The target was large ribosomal subunit protein uL6 from bacteria.

Target sequence: MSRLGKKPVAVPSGVKVSIAGSNVSVEGPKGKLDLEVRDAITVKEEGGHLICDREGNERSARALHGLYRSLLSNMVEGVTKGFEKKLQIVGVGYTATLEGTHLALNVGYCNTVKVPVPEDVTVNLPDATHIVVSGPNKQSVGQFAANVRKVRKPEPYKGTGIRYEDEQVRRKAGKAFGSGG

Starting nanobody, numbered sequentially along the chain: QVQLVESGGGLVQPGGSLRLSCAASGSSVSTLNIGWYRQAPGKQRELVAHIYPSGSTNYADSVKGRFTISRDNAKNTVYLQMNSLKPEDTAVYYCNERRRRLTPDGIYIPSRYESWGQGTQVTVSS

Folding the sequences together gives this model.
């Protein structure tokens, strides 16, 4: 069932691939990405496709083959379409601002928390409580978004904190409702 | 292979200004992550400023408000405008194409293929 690594990765027009030693570089309209290829995997470009081939037949080489095919596919998608994560800040007085290449978060701590924005990630703030994280590197976008959420995870009673825009925040039952006010 | 050539270093009085240039060849600066680093005698090389393909910028806290990194795609050049210079800014300044590569372990490491310029000396003294 895991035949993902055998399928070629299409290289669309507008994408330039460079293979030098153990480095594969993929460049497109939305950026340039590098991947280090290790061990039993070789990568070559033929007929507008990237082909992962493995040396040896060891279990570890086959696992890496599948991983590299997926990484190359994500790299091609990232430099063409790009990747995006949306976050929302919930809480009275909680805000986000951009300070150069740091995301400054005022989310209930005594100090502003400043999170460095990775080189290949773009942050857009439509307003002080919404954060759009985008870029060509899927892992960088995902990791930065996760790091920002970790600054103040949604708490289970009021749901305050930083959450993904489409995240359902589970709330614990059991609080008595004593009044309407 | 990207090649980087710095220029614009020199001797300047405290409070003065200097503009460093980093001319790139082999790739368009619009797709590159270009950074300025500096190394003072006896200290580790440190980041001064970055400019990303998106146009976003990053500055070390020690230079915020005084230094500005910019890019001219037509000249394929990245600039570092340094204002209000202090003796502590004295260093060799390096231009770098900062490339990180993803490893199969899911971590980012410096790319073996990143490019550095030769460096340009900036000296701030009376």
């Amino acid at each position: 069932m895991s035949r993902l690594g055998k399928k070629p990765v299409a290289v669309p027009s507008g994408v330039k691939v460079s293979i030098a030693g153990s480095n594969v570089s993929v460049e497109g309209p939305k950026g340039k990405l590098d991947l280090e290829v290790r061990d039993a995997i070789t990568v070559k470009e033929e007929g507008g496709h990237l082909i992962c081939d493995r040396e040896g037949n060891e279990r570890s080489a086959r696992a890496l083959h599948g991983l590299y095919r997926s990484l190359l596919s994500n790299m091609v998608e990232g430099v063409t379409k790009g990747f995006e994560k949306k976050l929302q800040i919930v809480g009275v007085g909680y805000t986000a601002t951009l300070e150069g290449t740091h995301l400054a978060l005022n989310v209930g701590y005594c100090n502003t928390v400043k999170v460095p924005v990775p080189e290949d990630v773009t942050v857009n703030l439509p307003d002080a409580t919404h954060i759009v994280v985008s870029g060509p590197n899927k892992q960088s976008v995902g990791q930065f978004a996760a790091n920002v959420r970790k600054v103040r995870k949604p708490e289970p009673y009021k749901g305050t904190g930083i959450r993904y825009e489409d995240e359902q925040v589970r709330r614990k039952a059991g609080k008595a409702f004593g009044s309407g006010g | 292979q990207v090649q980087l050539v710095e220029s614009g270093g020199g001797l300047v009085q405290p409070g003065g200004s200097l503009r460093l240039s980093c001319a790139a060849s082999g790739s368009s600066v619009s797709t590159l992550n270009i950074g300025w680093y500096r190394q003072a005698p006896g200290k580790q090389r440190e980041l001064v400023a970055h400019i990303y393909p998106s146009g976003s910028t990053n500055y070390a806290d020690s230079v915020k408000g005084r230094f500005t990194i910019s890019r001219d795609n037509a000249k394929n050049t990245v600039y570092l405008q340094m204002n209000s210079l202090k003796p502590e800014d004295t260093a060799v300044y390096y231009c770098n194409e900062r490339r990180r590569r993803l490893t199969p372990d899911g971590i980012y490491i410096p790319s073996r293929y990143e490019s550095w310029g030769q460096g340009t000396q900036v000296t701030v003294s009376s």

Every structure and effect on binding described here came from computation, not experiment.

The first variant made S28I and T31R in CDR1 of the starting nanobody, which had no reliable placement on the target and thus no defined contacts. Predicted affinity turned out about the same, so the start remained the baseline. Ile28 grazed the target's Glu27, while Arg31 formed a salt bridge with it and a hydrogen bond to the target's Gly28 backbone. Even a complementary charge pair brought no clear gain.

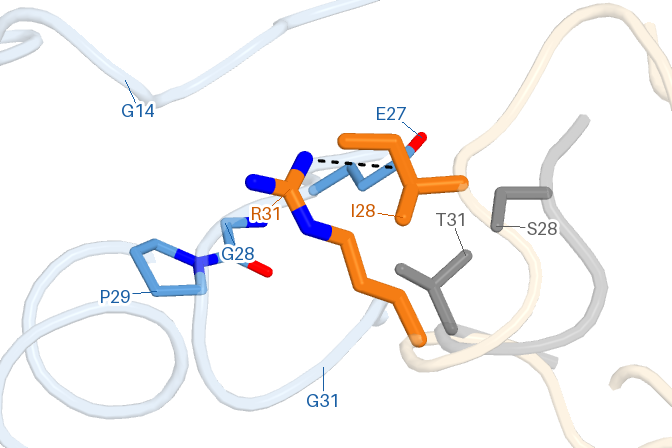
T31R and S28I near the target's Glu27 and Gly28, with old side chains in gray, new ones in orange and target residues in blue. Each close-up shows one of several predicted models, with close polar atoms joined by dashes; the description keeps to bonds found in a majority of the models.

Next came S28I, Y52F and D105G, one in each CDR, again without known starting contacts. Computed against the baseline, the outcome was negative for binding. The placement remained uncertain, leaving no contacts to explain why.

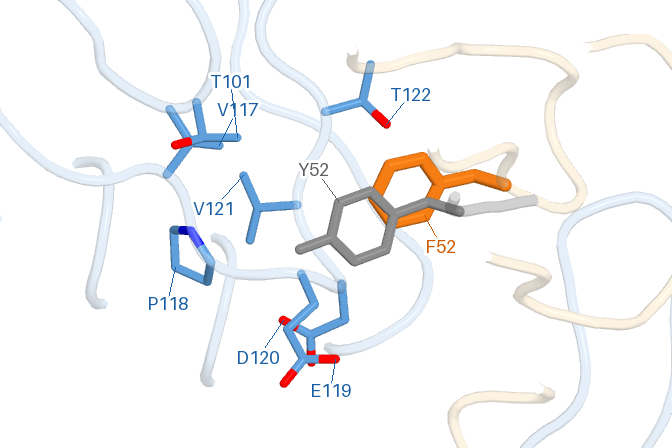
Y52F near the target's Thr101 and Glu119.

T31Y, N58D and R112S were also made on the starting sequence. Introducing them raised predicted affinity greatly, and this variant became the baseline. The nanobody now had a defined position, with Tyr31 against the target's Gly31, Asp58 brushing the target's Thr101, and Ser112 making no consistent contact. Glycine leaves backbone exposed, which may suit a flat ring, but the three substitutions shared the credit.

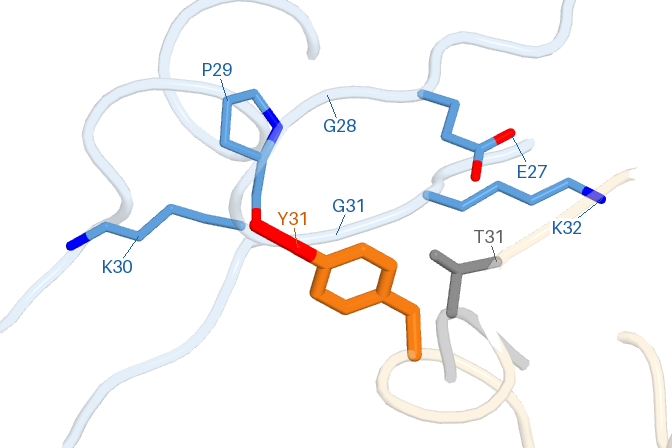
T31Y beside the target's Glu27 to Lys32 segment.

S27N and P104S altered a serine that hydrogen-bonded to the target's Glu27 and Lys32, and a CDR3 proline that rested on its Arg38 and helical Tyr68. The change hurt predicted binding badly, and the complex could no longer be placed reliably. Asparagine may have misfit the serine's hydrogen bonds, or CDR3 may have missed proline's rigidity and nonpolar surface.

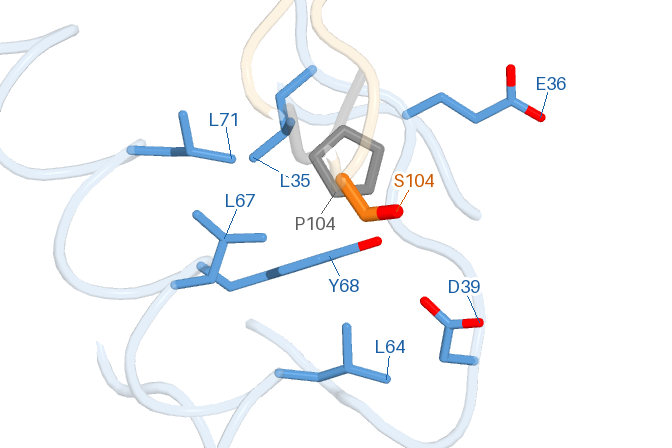
P104S near the target's Leu67, Tyr68 and Leu71.

P53F and T103I replaced a proline at the edge of the target's Glu119 and a threonine lying against its Arg38. With both in place, the binder fell far short of the baseline in the prediction and lost its defined position. Either larger, nonpolar side chain could have been a poor neighbor for these charged residues.

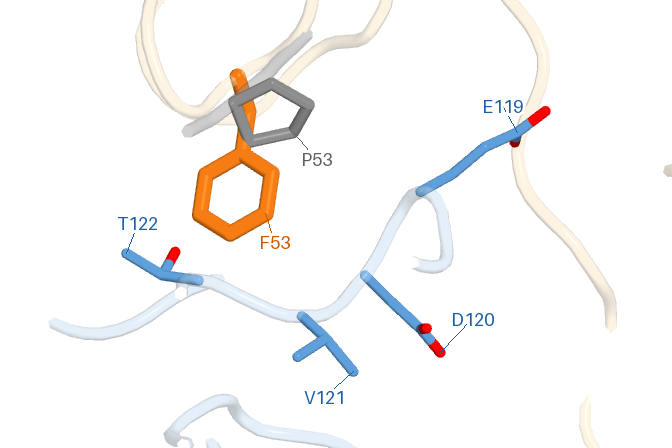
P53F near the target's Glu119 to Thr122.

Y31R alone replaced the ring that lay on the target's Gly31. The predicted binding outlook was strongly negative, with no dependable arrangement of the two chains. Arginine had reached the target's Glu27 in the first variant, but its flexible chain apparently could not stand in for a rigid ring.

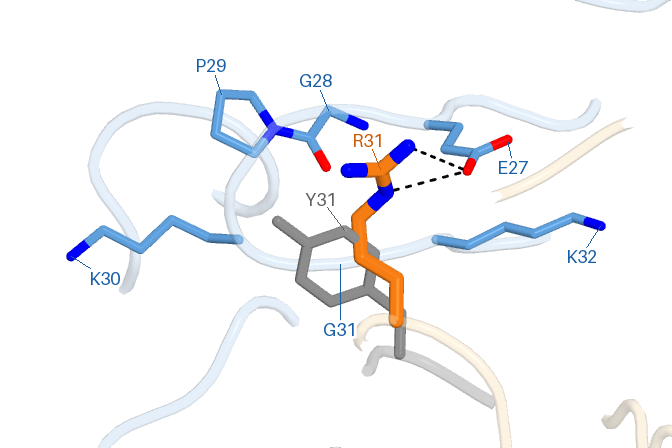
Y31R beside the target's Glu27, Gly31 and Lys32.

Y52F removed only the hydroxyl from a CDR2 ring that contacted the target's Thr101 and Glu119. Predicted affinity turned out lower. Phe52 kept both contacts, while the binder's Asn33 gained a hydrogen bond to the target's Glu119 and Leu102 reached its Leu71. However, Leu102 lost a backbone hydrogen bond to the target's Glu36, and Arg101 lost its packing against the target's Asp34. The hydroxyl may have suited these polar surroundings, although it had shown no hydrogen bond to the target.

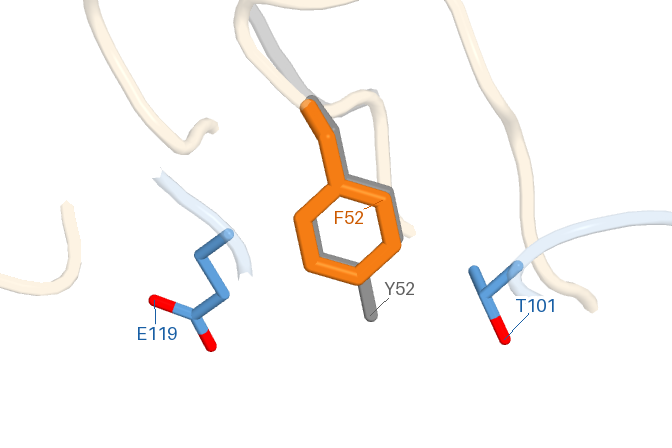
Y52F with the target's Thr101 and Glu119.

S28T, Y31R and R100A changed residues that, respectively, skimmed the target's Glu27, covered its Gly31 and formed a salt bridge with its Glu119. The computed outcome was strongly negative for binding, and no trustworthy placement emerged. Y31R had done as much alone, so the cost of removing the salt bridge remained unknown.

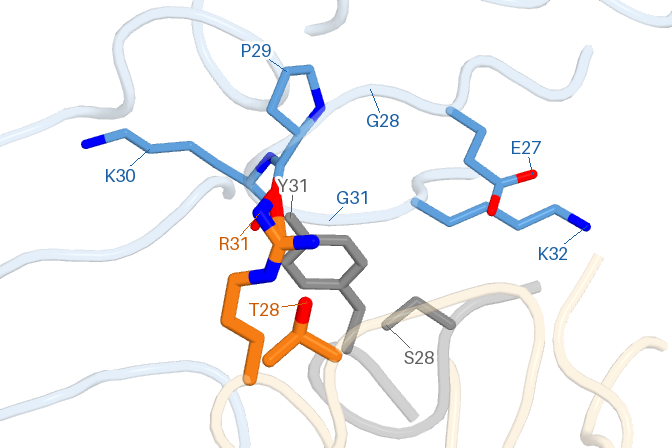
Y31R and S28T beside the target's Glu27 to Lys32 segment.

R98P, R99S and L102A all fell in CDR3. Arg98 had formed a salt bridge with the target's Glu119, and Arg99 with its Asp34, despite sitting near its like-charged Lys32. Leu102 had rested on the target's Leu35 and paired backbone to backbone with its Asp34 and Glu36. Introducing these substitutions lowered predicted affinity sharply and left the placement unresolved. Losing two positive charges and a hydrophobic contact together probably weakened the loop's hold, and proline may also have distorted it.

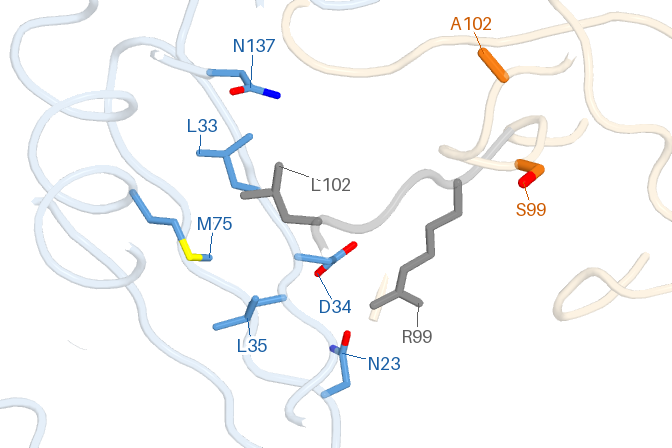
L102A and R99S, overlaid on the earlier design's pose, near the target's Leu33, Asp34 and Leu35.

Y31E and I109Y replaced the ring on the target's Gly31 and an isoleucine that just reached its Arg38. The change hurt modelled binding severely, with no well-defined complex. Glutamate both removed the ring and brought a negative charge toward the target's Glu27, a plausible cause, though the bulkier Tyr109 may have contributed.

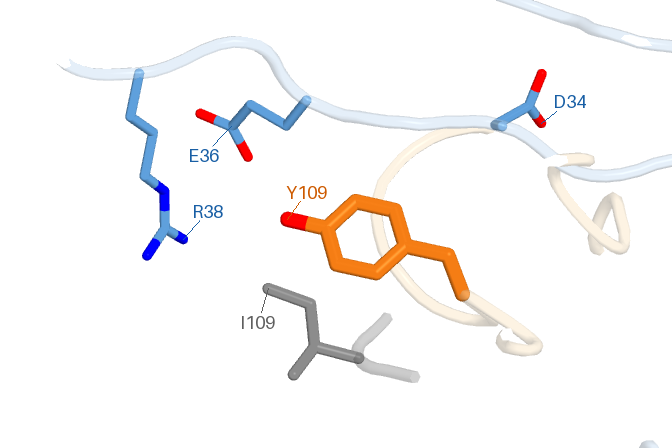
I109Y, overlaid on the earlier design's pose, near the target's Asp34, Glu36 and Arg38.

S112R restored the original arginine in place of a serine with no lasting target contact. With it in place, the binder outperformed the baseline in the prediction and became the new baseline. Arg112 only brushed the target's Ala20, too little to explain the gain. The result did suggest that the earlier leap had come from T31Y, N58D or both.

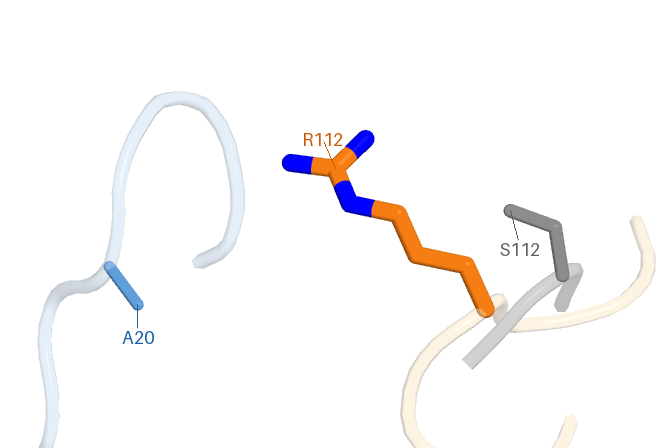
S112R near the target's Ala20.

Y31R was then made on this baseline, where Tyr31 hydrogen-bonded to the target's Glu27 and lay against its Glu27, Gly31 and Lys32. The predicted binding outlook was strongly negative, and the placement became unreliable. Tyrosine probably suited this spot because it supplied both a broad, flat face and a hydrogen-bonding tip.

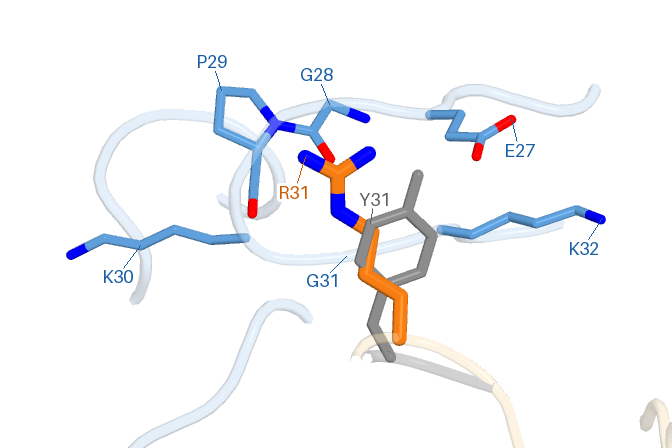
Y31R, overlaid on the earlier design's pose, beside the target's Glu27, Gly31 and Lys32.

L32I, T103A and D105G changed a leucine grazing the target's Lys32, the threonine against its Arg38, and an aspartate with no regular partner. Predicted affinity turned out much lower, without a dependable structure. Alanine may have given up the Arg38 contact, or glycine may have loosened CDR3, but the effects could not be separated.

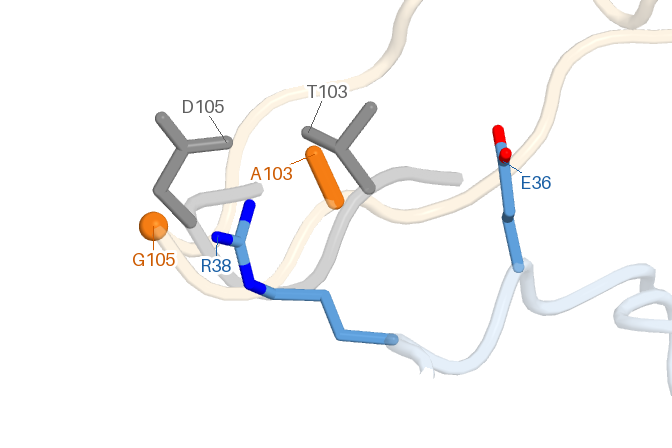
T103A and D105G near the target's Glu36 and Arg38.

S28I and Y52F altered the serine bordering the target's Glu27 and the ring against its Thr101 and Glu119. Computed against the baseline, the outcome was strongly negative for binding, and the binder's position became uncertain. The drop exceeded that of Y52F alone, so Ile28 may have added to it, although the baselines differed.

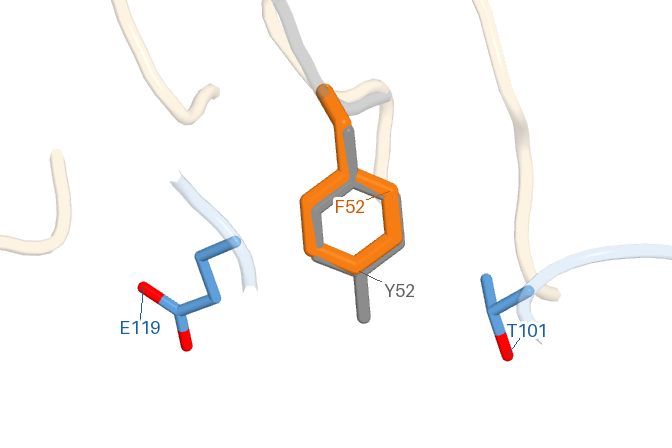
Y52F, overlaid on the earlier design's pose, with the target's Thr101 and Glu119.

S27E and T103W replaced the serine hydrogen-bonded to the target's Glu27 and the threonine against its Arg38. Introducing them greatly lowered predicted affinity. The binder's new Glu27 formed a salt bridge with the target's Lys32, while Trp103 only skimmed the target's Leu35, Glu36, Arg38 and Leu71. A few contacts appeared elsewhere, but the binder's Glu97 and Arg98 lost their salt bridges to the target's Lys32 and Glu119. The new glutamate may have competed for the lysine, and tryptophan may have been too bulky to settle.

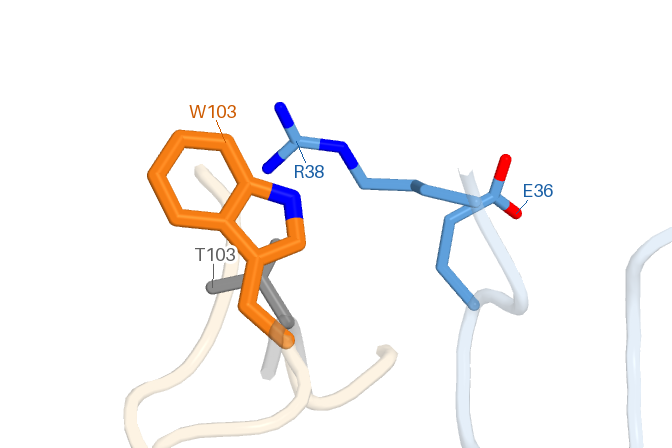
T103W near the target's Glu36 and Arg38.

Y31R, L32I and Y52F together changed the tyrosine spanning the target's Glu27, Gly31 and Lys32, the leucine beside that lysine, and the tyrosine against its Thr101 and Glu119. The change hurt predicted binding. Arg31 formed a salt bridge with the target's Glu27 and a hydrogen bond to its Gly28 backbone, Ile32 leaned on its Lys32, and Phe52 kept the ring contacts. Despite further hydrogen bonds from the binder's Ser28 and Asn33, Thr103 left the target's Arg38 and Tyr108 lost its hydrogen bond to the target's Asp120. These CDR3 losses may have outweighed the gains, though the contacts did not explain why the drop was milder than with Y31R alone.

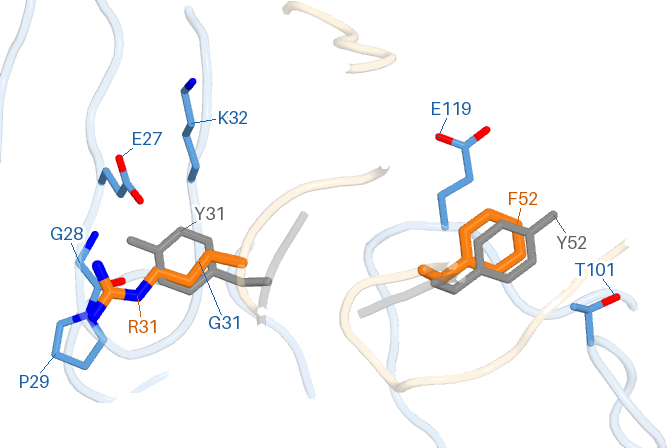
Y31R and Y52F with the target's Glu27, Gly28, Gly31, Thr101 and Glu119.

G26A and G106N replaced two glycines, one hydrogen-bonded through its backbone to the target's Lys16 and the other just reaching its Gln139. With both in place, the binder outperformed the baseline in the prediction and was carried forward. Ala26 kept the backbone bond, while Asn106 hydrogen-bonded to the target's Asn137 and nestled against its Gln139. Tyr31 extended its contact to the target's Pro29 and Lys30, though Tyr52 left the target's Thr101. An amide among amides was a plausible source of the gain, but either substitution might also have stiffened its loop.

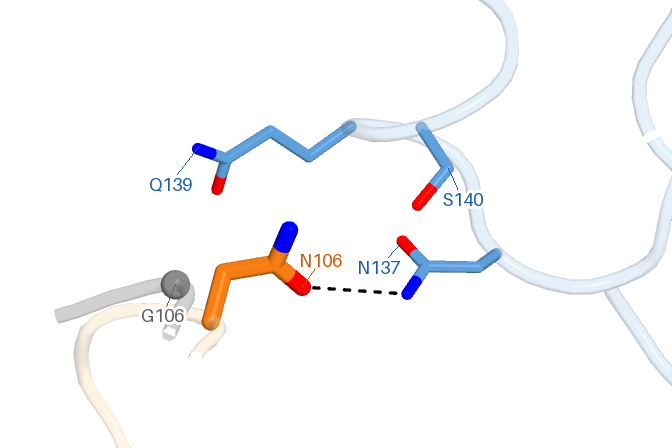
G106N near the target's Asn137, Gln139 and Ser140.

That variant was the best overall. It carried G26A, T31Y, N58D and G106N, had a confidently modelled interface, and was predicted to bind far better than the start.

Final sequence: QVQLVESGGGLVQPGGSLRLSCAASASSVSYLNIGWYRQAPGKQRELVAHIYPSGSTDYADSVKGRFTISRDNAKNTVYLQMNSLKPEDTAVYYCNERRRRLTPDNIYIPSRYESWGQGTQVTVSS

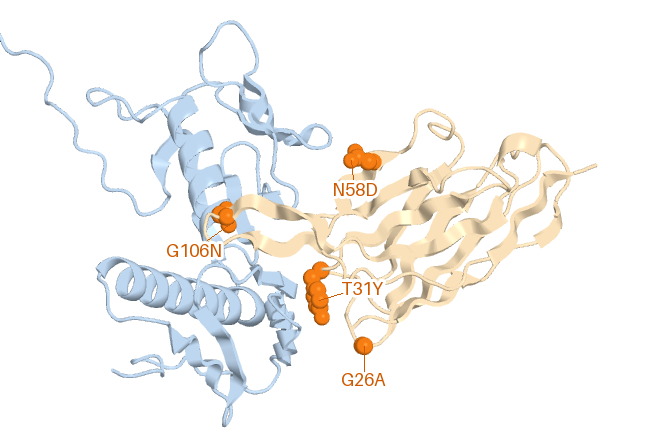
The final complex, with the target in pale blue, the binder in pale orange and side chains that differ from the start as orange spheres.

For this target, the predictions favored a tyrosine at binder position 31, lying along the target's Glu27 to Lys32 turn, and tyrosine over phenylalanine at 52, beside the target's Glu119. CDR3 supplied most of the remaining interface, though its positions were seldom tested singly. Arginines at 98 to 101 met the target's Glu119, Asp34 and Glu36, Glu97 met its Lys32, and Leu102 paired with its strand backbone. The favored design also kept compact Ser27, Thr103 and Pro104, and offered polar Asn106 and Tyr108 to the target's Asn137, Gln139 and Asp120. The predictions preferred arginine to serine at 112. They argued against a charged residue at 31 and, less directly, against enlarging 27 or 103, stripping the CDR3 arginines, or adding a salt bridge at the expense of existing contacts.